Engineer: The target is a CBM-cenC domain-containing protein from Eubacteriales: MPQLLVNPGFETGLLAPWTSTGIVNVLTAPPDAAHTGTKSVELDSDTTGASISQIVFFPILPGSSLRLSFFLRRDAGFSTDITATVTNFGIPVLTISIPAASNPEEEENEWAYYEGYSSPLPFGAPFGVTVTVSIAGVPKGDAQVVFDDIFLFPFF

The starting binder is a nanobody: EVQLQASGGGLVQPGGSLRLSCAASGIIDGINYMSWYRQAPGKQREVVATITSQGHTKYQDSVEGRFTISRDMAKNTVYLQMNSLKPEDTAVYFCNAKYSELSKVEYWGQGTQVTVSS

The predicted pose of the binder on its target:
Amino acid sequence: MPQLLVNPGFETGLLAPWTSTGIVNVLTAPPDAAHTGTKSVELDSDTTGASISQIVFFPILPGSSLRLSFFLRRDAGFSTDITATVTNFGIPVLTISIPAASNPEEEENEWAYYEGYSSPLPFGAPFGVTVTVSIAGVPKGDAQVVFDDIFLFPFF
Amino acid sequence: EVQLQASGGGLVQPGGSLRLSCAASGIIDGINYMSWYRQAPGKQREVVATITSQGHTKYQDSVEGRFTISRDMAKNTVYLQMNSLKPEDTAVYFCNAKYSELSKVEYWGQGTQVTVSS
């Protein structure tokens, strides 16, 4: 069981244990609700942005690293930045930045895979990390993105 | 399949009020966005107000402060309270339901006429 996040595919139909800011919906109905299974999460950024976060506790082994991955779906007109971070005691150890300008037309409303890696973790503290996925606010209109299968893997 | 029944339109004088209702039935699980649209003669249909399954609301600038969208979860009904009505609010009003803003699947109710005239 290498995957660390709880409810990573939203298959419970609830957001918990993820917490959120802004407009966030667990999508529970077909036909286009999910990458795998039947459910996913939509972040909807009006003027203030939106995010989901989860704190994960696990033993940190010296020299281990983290891989964060997810699938997302958005329209080609999606106009705001997507950021995913992993922090340890407020210190960023992994950041995935997907600028609005990098939204290719071939990903128009199709699931796309993203991943990022941390450097080896600085210390084997017993605490853990906070994973946050967010989109920035959009002054003139709505920006929506759907995420599914948000996985955090330790590796050595 | 979702069915939407809009009602509550009518004739009202400027400055008056109306309350529109949109009752949803059928397979409504997973509907996250319900909206009111309106269409005046010779114009394109436009969104007026939206409410999400979490209770967040969004309004067209021209109606903000005058219109209030709300929902009754027990009745699966969305309301549009329209206060301080103006002649330019005259239109056919439609309710709409979606699972997601990115979904190609959406449902429309029959229109209800709102007429504001002196």
């Amino acid at each position: 069981m290498p995957q660390l996040l709880v409810n990573p595919g939203f298959e419970t139909g609830l957001l918990a244990p993820w917490t959120s800011t802004g407009i966030v919906n667990v999508l529970t109905a077909p036909p286009d609700a999910a990458h795998t299974g039947t459910k996913s999460v939509e972040l909807d950024s009006d003027t203030t942005g939106a995010s989901i976060s989860q704190i994960v506790f696990f033993p940190i082994l010296p020299g281990s690293s983290l891989r964060l991955s997810f699938f997302l779906r958005r329209d080609a007109g999606f106009s705001t930045d997507i950021t995913a971070t992993v922090t340890n005691f407020g210190i960023p150890v992994l950041t995935i930045s997907i600028p609005a300008a990098s939204n290719p037309e071939e990903e128009e409303n199709e699931w796309a895979y993203y991943e990022g890696y941390s450097s080896p973790l600085p210390f084997g503290a017993p605490f853990g990390v906070t994973v946050t996925v967010s989109i920035a606010g959009v002054p003139k209109g709505d920006a929506q993105v759907v995420f599914d299968d948000i996985f955090l893997f330790p590796f050595f | 399949e979702v069915q939407l029944q809009a009602s509550g339109g009518g004739l009202v004088q400027p400055g008056g009020s109306l309350r529109l209702s949109c009752a949803a039935s059928g397979i409504i699980d997973g509907i996250n966005y319900m909206s009111w649209y309106r269409q005046a003669p010779g114009k394109q249909r436009e969104v007026v107000a939206t409410i999400t399954s979490q209770g967040h609301t969004k309004y067209q600038d021209s109606v903000e402060g005058r219109f209030t969208i709300s929902r009754d979860m027990a009745k699966n009904t969305v309301y549009l309270q329209m206060n301080s009505l103006k002649p330019e609010d005259t239109a056919v009003y439609f309710c709409n339901a979606k699972y997601s803003e990115l979904s190609k699947v959406e449902y429309w109710g029959q229109g209800t006429q709102v007429t504001v005239s002196s």

Where do they meet?

Analyst: On an acidic patch of target strands and loops around Glu42, Asp44 and Asp142. From the binder, CDR1 supplies Asn32 and Tyr33, CDR2 supplies His56 and Lys58, and CDR3 supplies much of the stretch from Tyr99 to Val105. Numbering is sequential along each chain, with no antibody scheme. All structures and binding effects here are model predictions, and experiments might show something different.

Engineer: Is there any binding penalty from Y33N?

Analyst: Yes, a predicted penalty. In CDR1, Tyr33 hydrogen-bonds to the target's Asn25, Glu42 and Asp44 and rests against those acids. The mutant has no reliable pose, but asparagine is probably too short to stand in for the ring and its hydroxyl. Tyr33 stays.

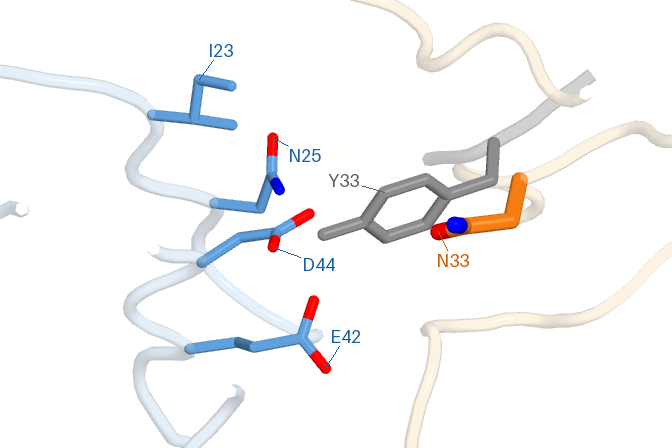
Y33N is shown with the old side chain in gray, the new one in orange, and target Ile23, Asn25, Glu42 and Asp44 in blue. Dashes in these pictures mark polar contacts in a single prediction; only those that persist from model to model count as bonds in the text.

Engineer: Does L102W leave binding intact?

Analyst: No, it is predicted to impair binding. Leu102 in CDR3 lies against the target's Asp75 and Gln144. Tryptophan may be too bulky for that space, though the mutant's placement is too uncertain to confirm this. Leucine is retained.

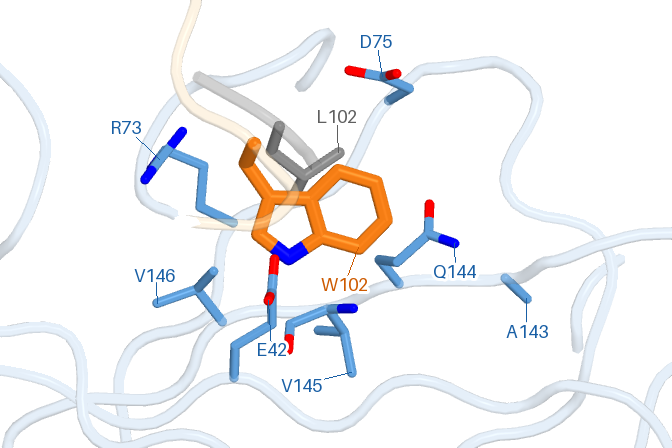
L102W is laid onto the earlier design's pose, near target Arg73, Asp75, Gln144 and Val146.

Engineer: Describe how Y33L binds compared with the working design.

Analyst: More weakly, by prediction, so the starting sequence stands. Leucine offers a nonpolar surface but cannot form tyrosine's hydrogen bonds to target Asn25, Glu42 and Asp44. That is a plausible cause, with no dependable structure to check it against.

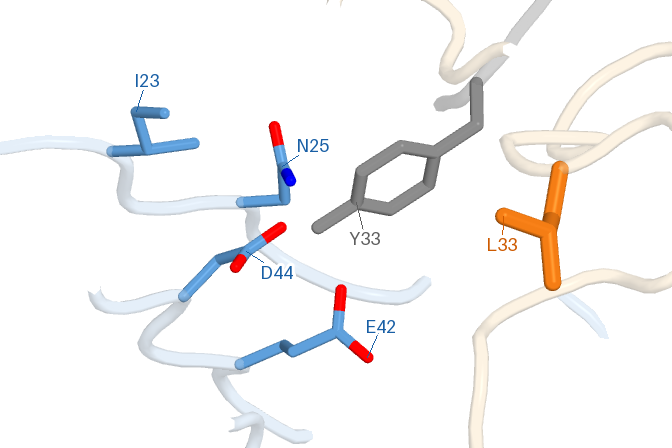
Y33L is shown beside target Ile23, Asn25, Glu42 and Asp44.

Engineer: Does the N32R mutant bind less or more avidly?

Analyst: Less avidly in the model, and it is dropped. Asn32 in CDR1 sits against the target's Asn25. Arginine might seem suited to an acidic target, but this position faces a neutral residue and may lack room for a long side chain. How the mutant docks is unresolved.

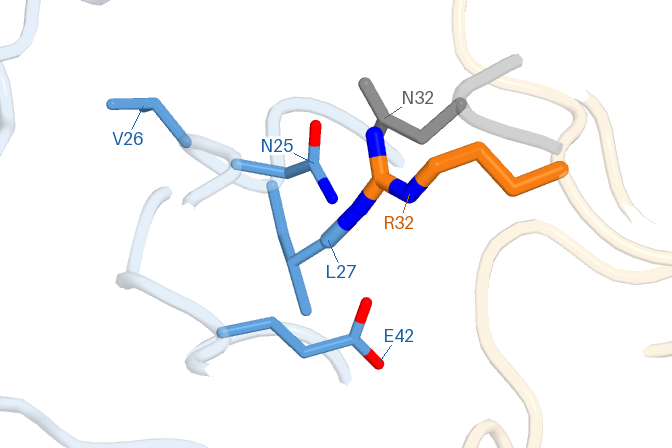
N32R is shown with target Asn25, Val26, Leu27 and Glu42.

Engineer: If the binder carried E101Q, would binding get stronger?

Analyst: Yes, it is expected to strengthen. Glu101 in CDR3 holds a negative charge near the target's Asp44 and Asp142. Glutamine is similar in shape but neutral, and it preserves the backbone hydrogen bond to target Glu42 and the packing against Gln144. Relief of repulsion is the likely benefit. E101Q enters the working design.

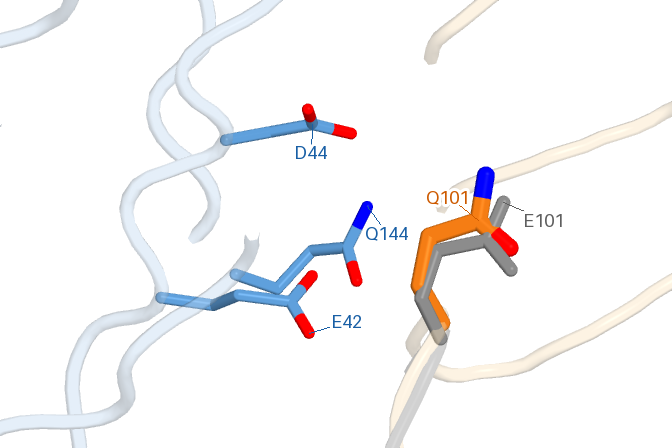
E101Q is shown with target Glu42, Asp44 and Gln144.

Engineer: Any penalty from K58R?

Analyst: None; the prediction is a bonus. In the working design, Lys58 of CDR2 forms a salt bridge with target Asp142 and a hydrogen bond to the Gly141 backbone. Arginine instead pairs with Asp44 and Asp46 while leaning on Asp142. Its broad guanidinium group seems better able to span this acidic cluster. K58R is carried forward too.

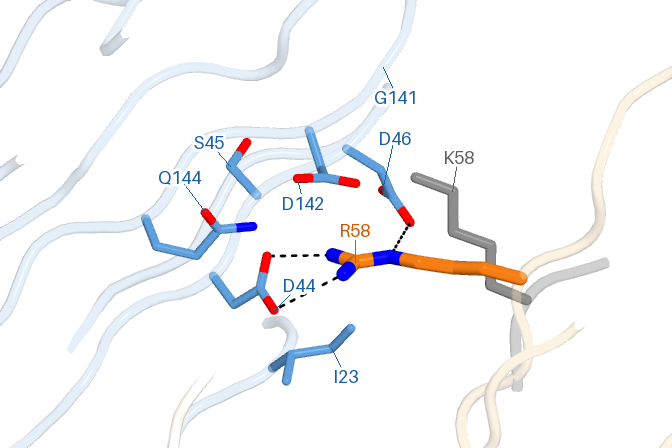
K58R is shown among target Asp44, Asp46, Gly141 and Asp142.

Engineer: Is binding preserved with Y33F?

Analyst: No, predicted binding is severely impaired, so tyrosine stays. Phenylalanine keeps the ring and removes only the hydroxyl. Although no trustworthy pose emerges, this suggests that Tyr33's hydrogen bonding to target Asn25, Glu42 and Asp44 matters greatly, and that a ring alone suits this polar spot poorly.

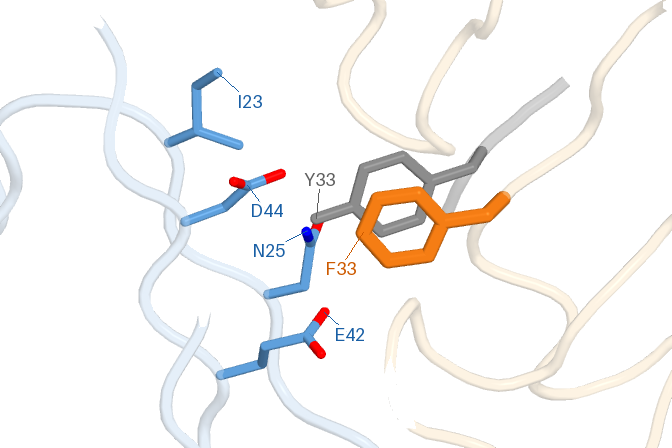
Y33F is shown beside target Ile23, Asn25, Glu42 and Asp44.

Engineer: How does S100M bind relative to the working design?

Analyst: Far more weakly, as modelled, and it is set aside. Ser100 in CDR3 touches the target's Leu27 and hydrogen-bonds to Glu42. The mutant cannot be placed with confidence, but the much longer methionine may crowd the loop away from the surface.

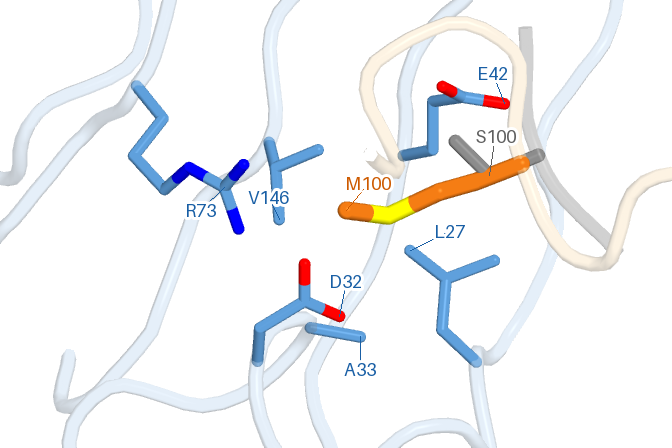
S100M is shown with target Leu27, Asp32, Glu42 and Arg73.

Engineer: Is binding less or more avid with L102S?

Analyst: Less avid, the prediction says. Serine hydrogen-bonds to target Glu42 through its side chain and backbone, but gives up leucine's packing against Asp75 and Gln144. The binder's Tyr33 also loses its hydrogen bond to Glu42 and its packing against Glu42 and Asp44. The new bonds apparently do not cover these losses, and Leu102 remains.

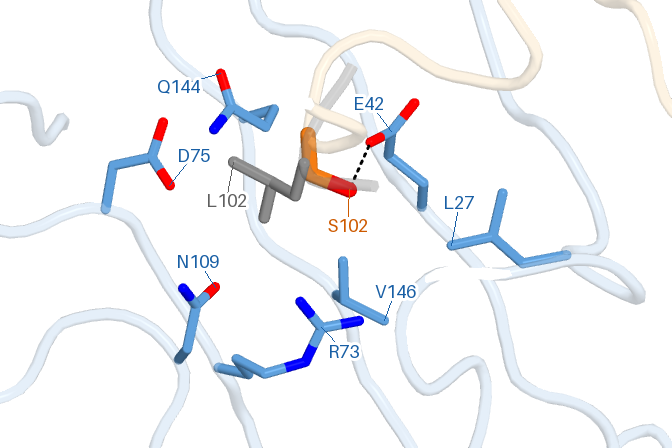
L102S is shown with target Glu42, Asp75, Gln144 and Val146.

Engineer: Would S100G make binding stronger?

Analyst: Yes, computed binding strengthens. Glycine only grazes target Leu27 and Glu42, so serine's hydrogen bond is gone, and the binder's Tyr33 lets go of Glu42 as well. However, binder Leu102 gains backbone hydrogen bonds to target Glu42 and Arg73, plus packing against Val145. Glycine's small size and flexibility probably let CDR3 settle more snugly. S100G joins E101Q and K58R.

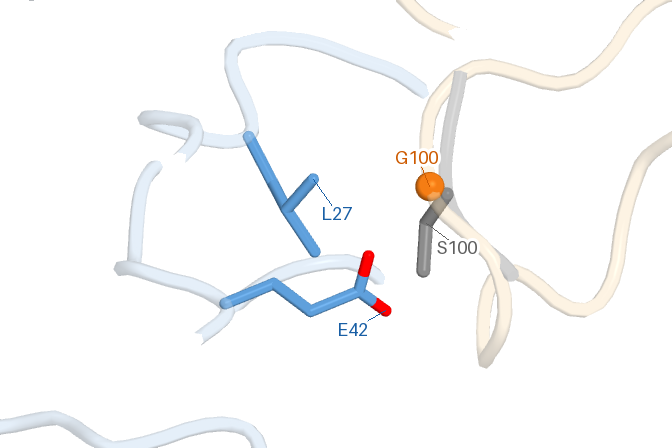
S100G is shown beside target Leu27 and Glu42.

Engineer: Does H56Y carry a binding penalty?

Analyst: None is predicted, and no bonus either. Histidine and tyrosine both rest on the target's Ile23 from CDR2, so either ring seems to serve. The working design keeps His56.

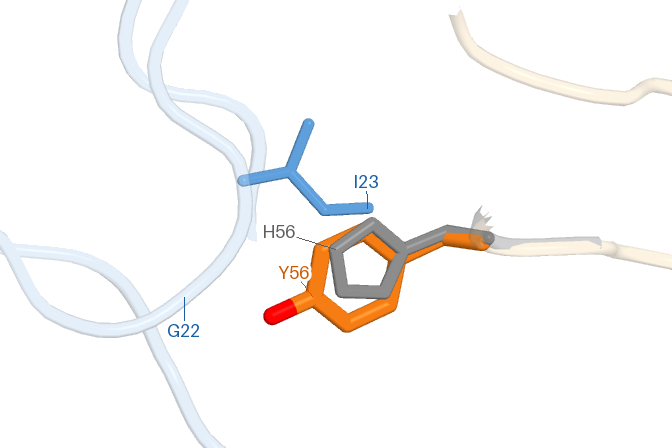
H56Y is shown beside target Gly22 and Ile23.

Engineer: Does Q101M leave binding intact?

Analyst: Yes, essentially untouched in the model. Methionine retains the backbone hydrogen bond to target Glu42 and the contact with Gln144. This supports the idea that losing the negative charge matters more here than having an amide. Gln101 stays.

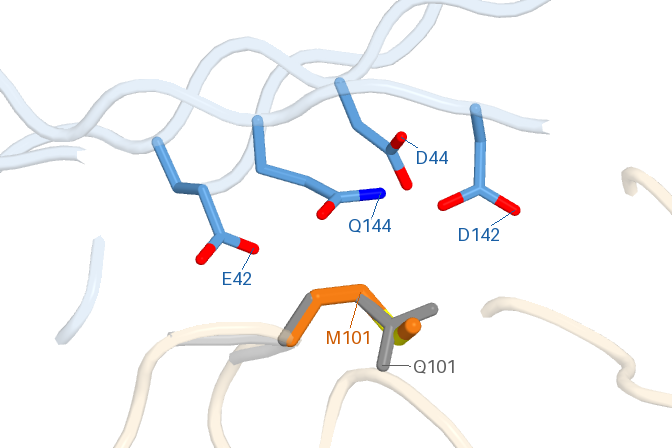
Q101M is shown with target Glu42, Asp44, Asp142 and Gln144.

Engineer: Describe how L102Q compares with the working design.

Analyst: It is predicted to bind far more weakly. Leu102 now packs against target Gln144, Val145 and Val146, while its backbone hydrogen-bonds to Glu42, Arg73 and Asn109. Glutamine adds a hydrogen bond to Gln144 but loses Val145 and Asn109. The binder's Arg58 also trades its packing against target Asp142 for a bond to the Gly141 backbone. A polar amide is probably a poor match for the valines, and leucine is kept.

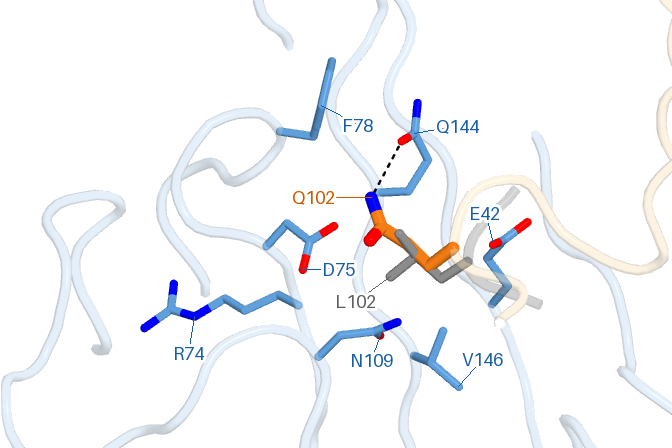
L102Q is shown with target Glu42, Asn109, Gln144 and Val146.

Engineer: Does R58N bind less or more avidly?

Analyst: Much less avidly, by prediction. Arginine's salt bridges to target Asp44 and Asp46 vanish, along with its packing against Asp142. Asparagine finds no lasting contact, presumably because it is short and uncharged. A new backbone hydrogen bond from binder Lys104 to target Asp32 does not appear to compensate, so Arg58 stays.

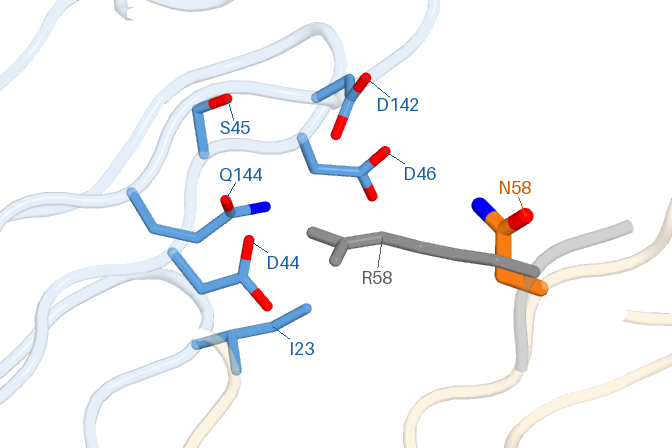
R58N is shown among target Asp44, Asp46 and Asp142.

Engineer: If the binder carried N32Y, would it bind more strongly?

Analyst: No, it is expected to bind more weakly. Tyrosine keeps the contact with target Asn25, extends over Val26 and Leu27, and hydrogen-bonds to the Val26 backbone. Binder Lys104 also gains a backbone bond to target Asp32. Yet binder Arg58 loses its salt bridge to Asp46. That may outweigh the gains, though the contacts do not settle it. Asn32 is retained.

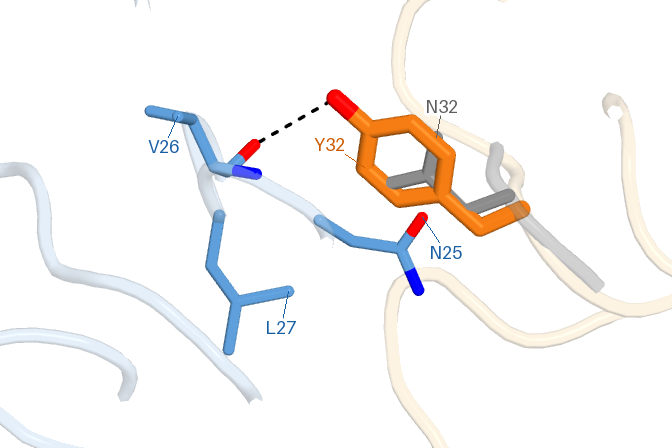
N32Y is shown beside target Asn25, Val26 and Leu27.

Engineer: Any binding penalty from G100H?

Analyst: Yes, a large predicted one. Histidine rests against target Leu27, binder Tyr33 regains its hold on Glu42, and binder Gln54 adds a hydrogen bond to Asn25. But binder Leu102 loses its backbone bond to Glu42 and its packing against Gln144, and Arg58 parts from target Asp46. As with methionine, bulk here seems to unseat CDR3. Glycine stays.

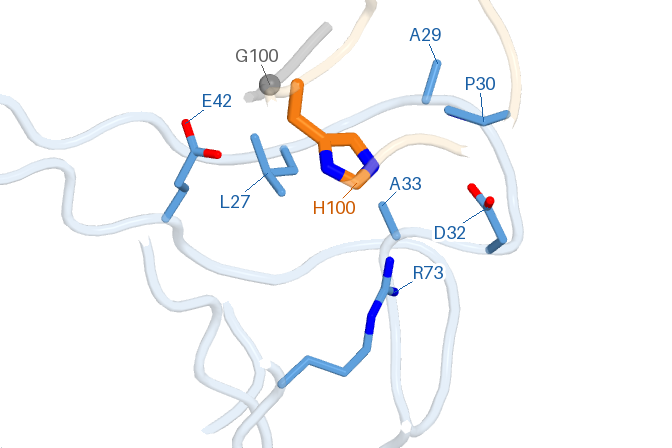
G100H is shown with target Leu27, Asp32, Glu42 and Arg73.

Engineer: Does binding stay intact with L102V?

Analyst: No, modelled binding falls sharply. Valine keeps only the backbone hydrogen bond to target Glu42, losing those to Arg73 and Asn109 and the packing along Gln144 to Val146. It is nonpolar like leucine, but shorter and branched nearer the backbone, so reach and shape probably matter too. The mutation is not kept.

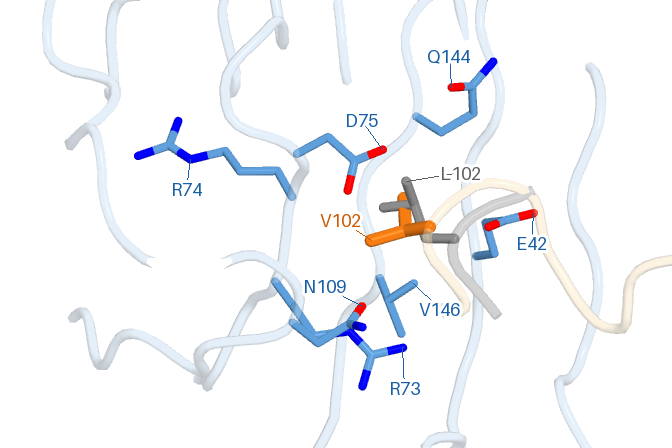
L102V is shown with target Glu42, Arg73, Asn109, Gln144 and Val146.

Engineer: Which design is best overall?

Analyst: The one carrying K58R+S100G+E101Q. It is predicted to bind far better than the start, and its interface is modelled with confidence.

Its sequence is: EVQLQASGGGLVQPGGSLRLSCAASGIIDGINYMSWYRQAPGKQREVVATITSQGHTRYQDSVEGRFTISRDMAKNTVYLQMNSLKPEDTAVYFCNAKYGQLSKVEYWGQGTQVTVSS

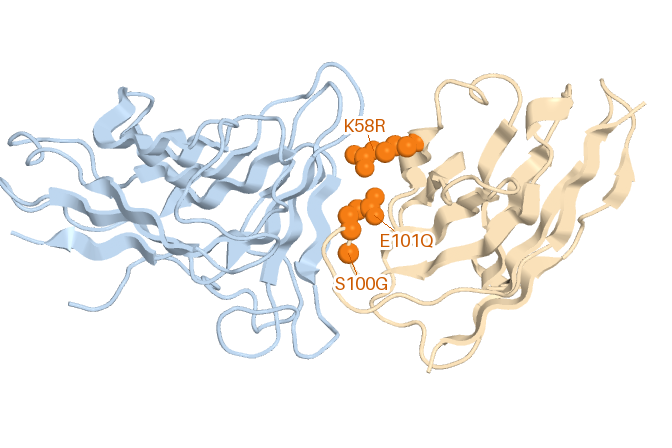
The whole final complex is shown with the target in pale blue, the binder in pale orange, and the side chains changed by K58R+S100G+E101Q as orange spheres.

Engineer: What does this target want from a binder?

Analyst: The predictions favor well-placed polar groups over the acidic patch. Binder Tyr33 offers its hydroxyl to target Asn25 and Asp44, and Arg58 bridges to Asp44 and Asp46. Position 101 does better uncharged, as either glutamine or methionine. They also favor glycine at 100, which seems to let the CDR3 backbone bond closely, and leucine at 102, which fits against target Gln144, Val145 and Val146. Position 56 accepts histidine or tyrosine.

They disfavor losing the tyrosine hydroxyl at 33, a short neutral residue at 58, bulk at 100, negative charge at 101, and larger, shorter or polar replacements at 102. At 32, asparagine fares better than the larger arginine or tyrosine. A side chain that adds contacts of its own can still lower predicted binding when the contacts of Arg58 or Leu102 suffer.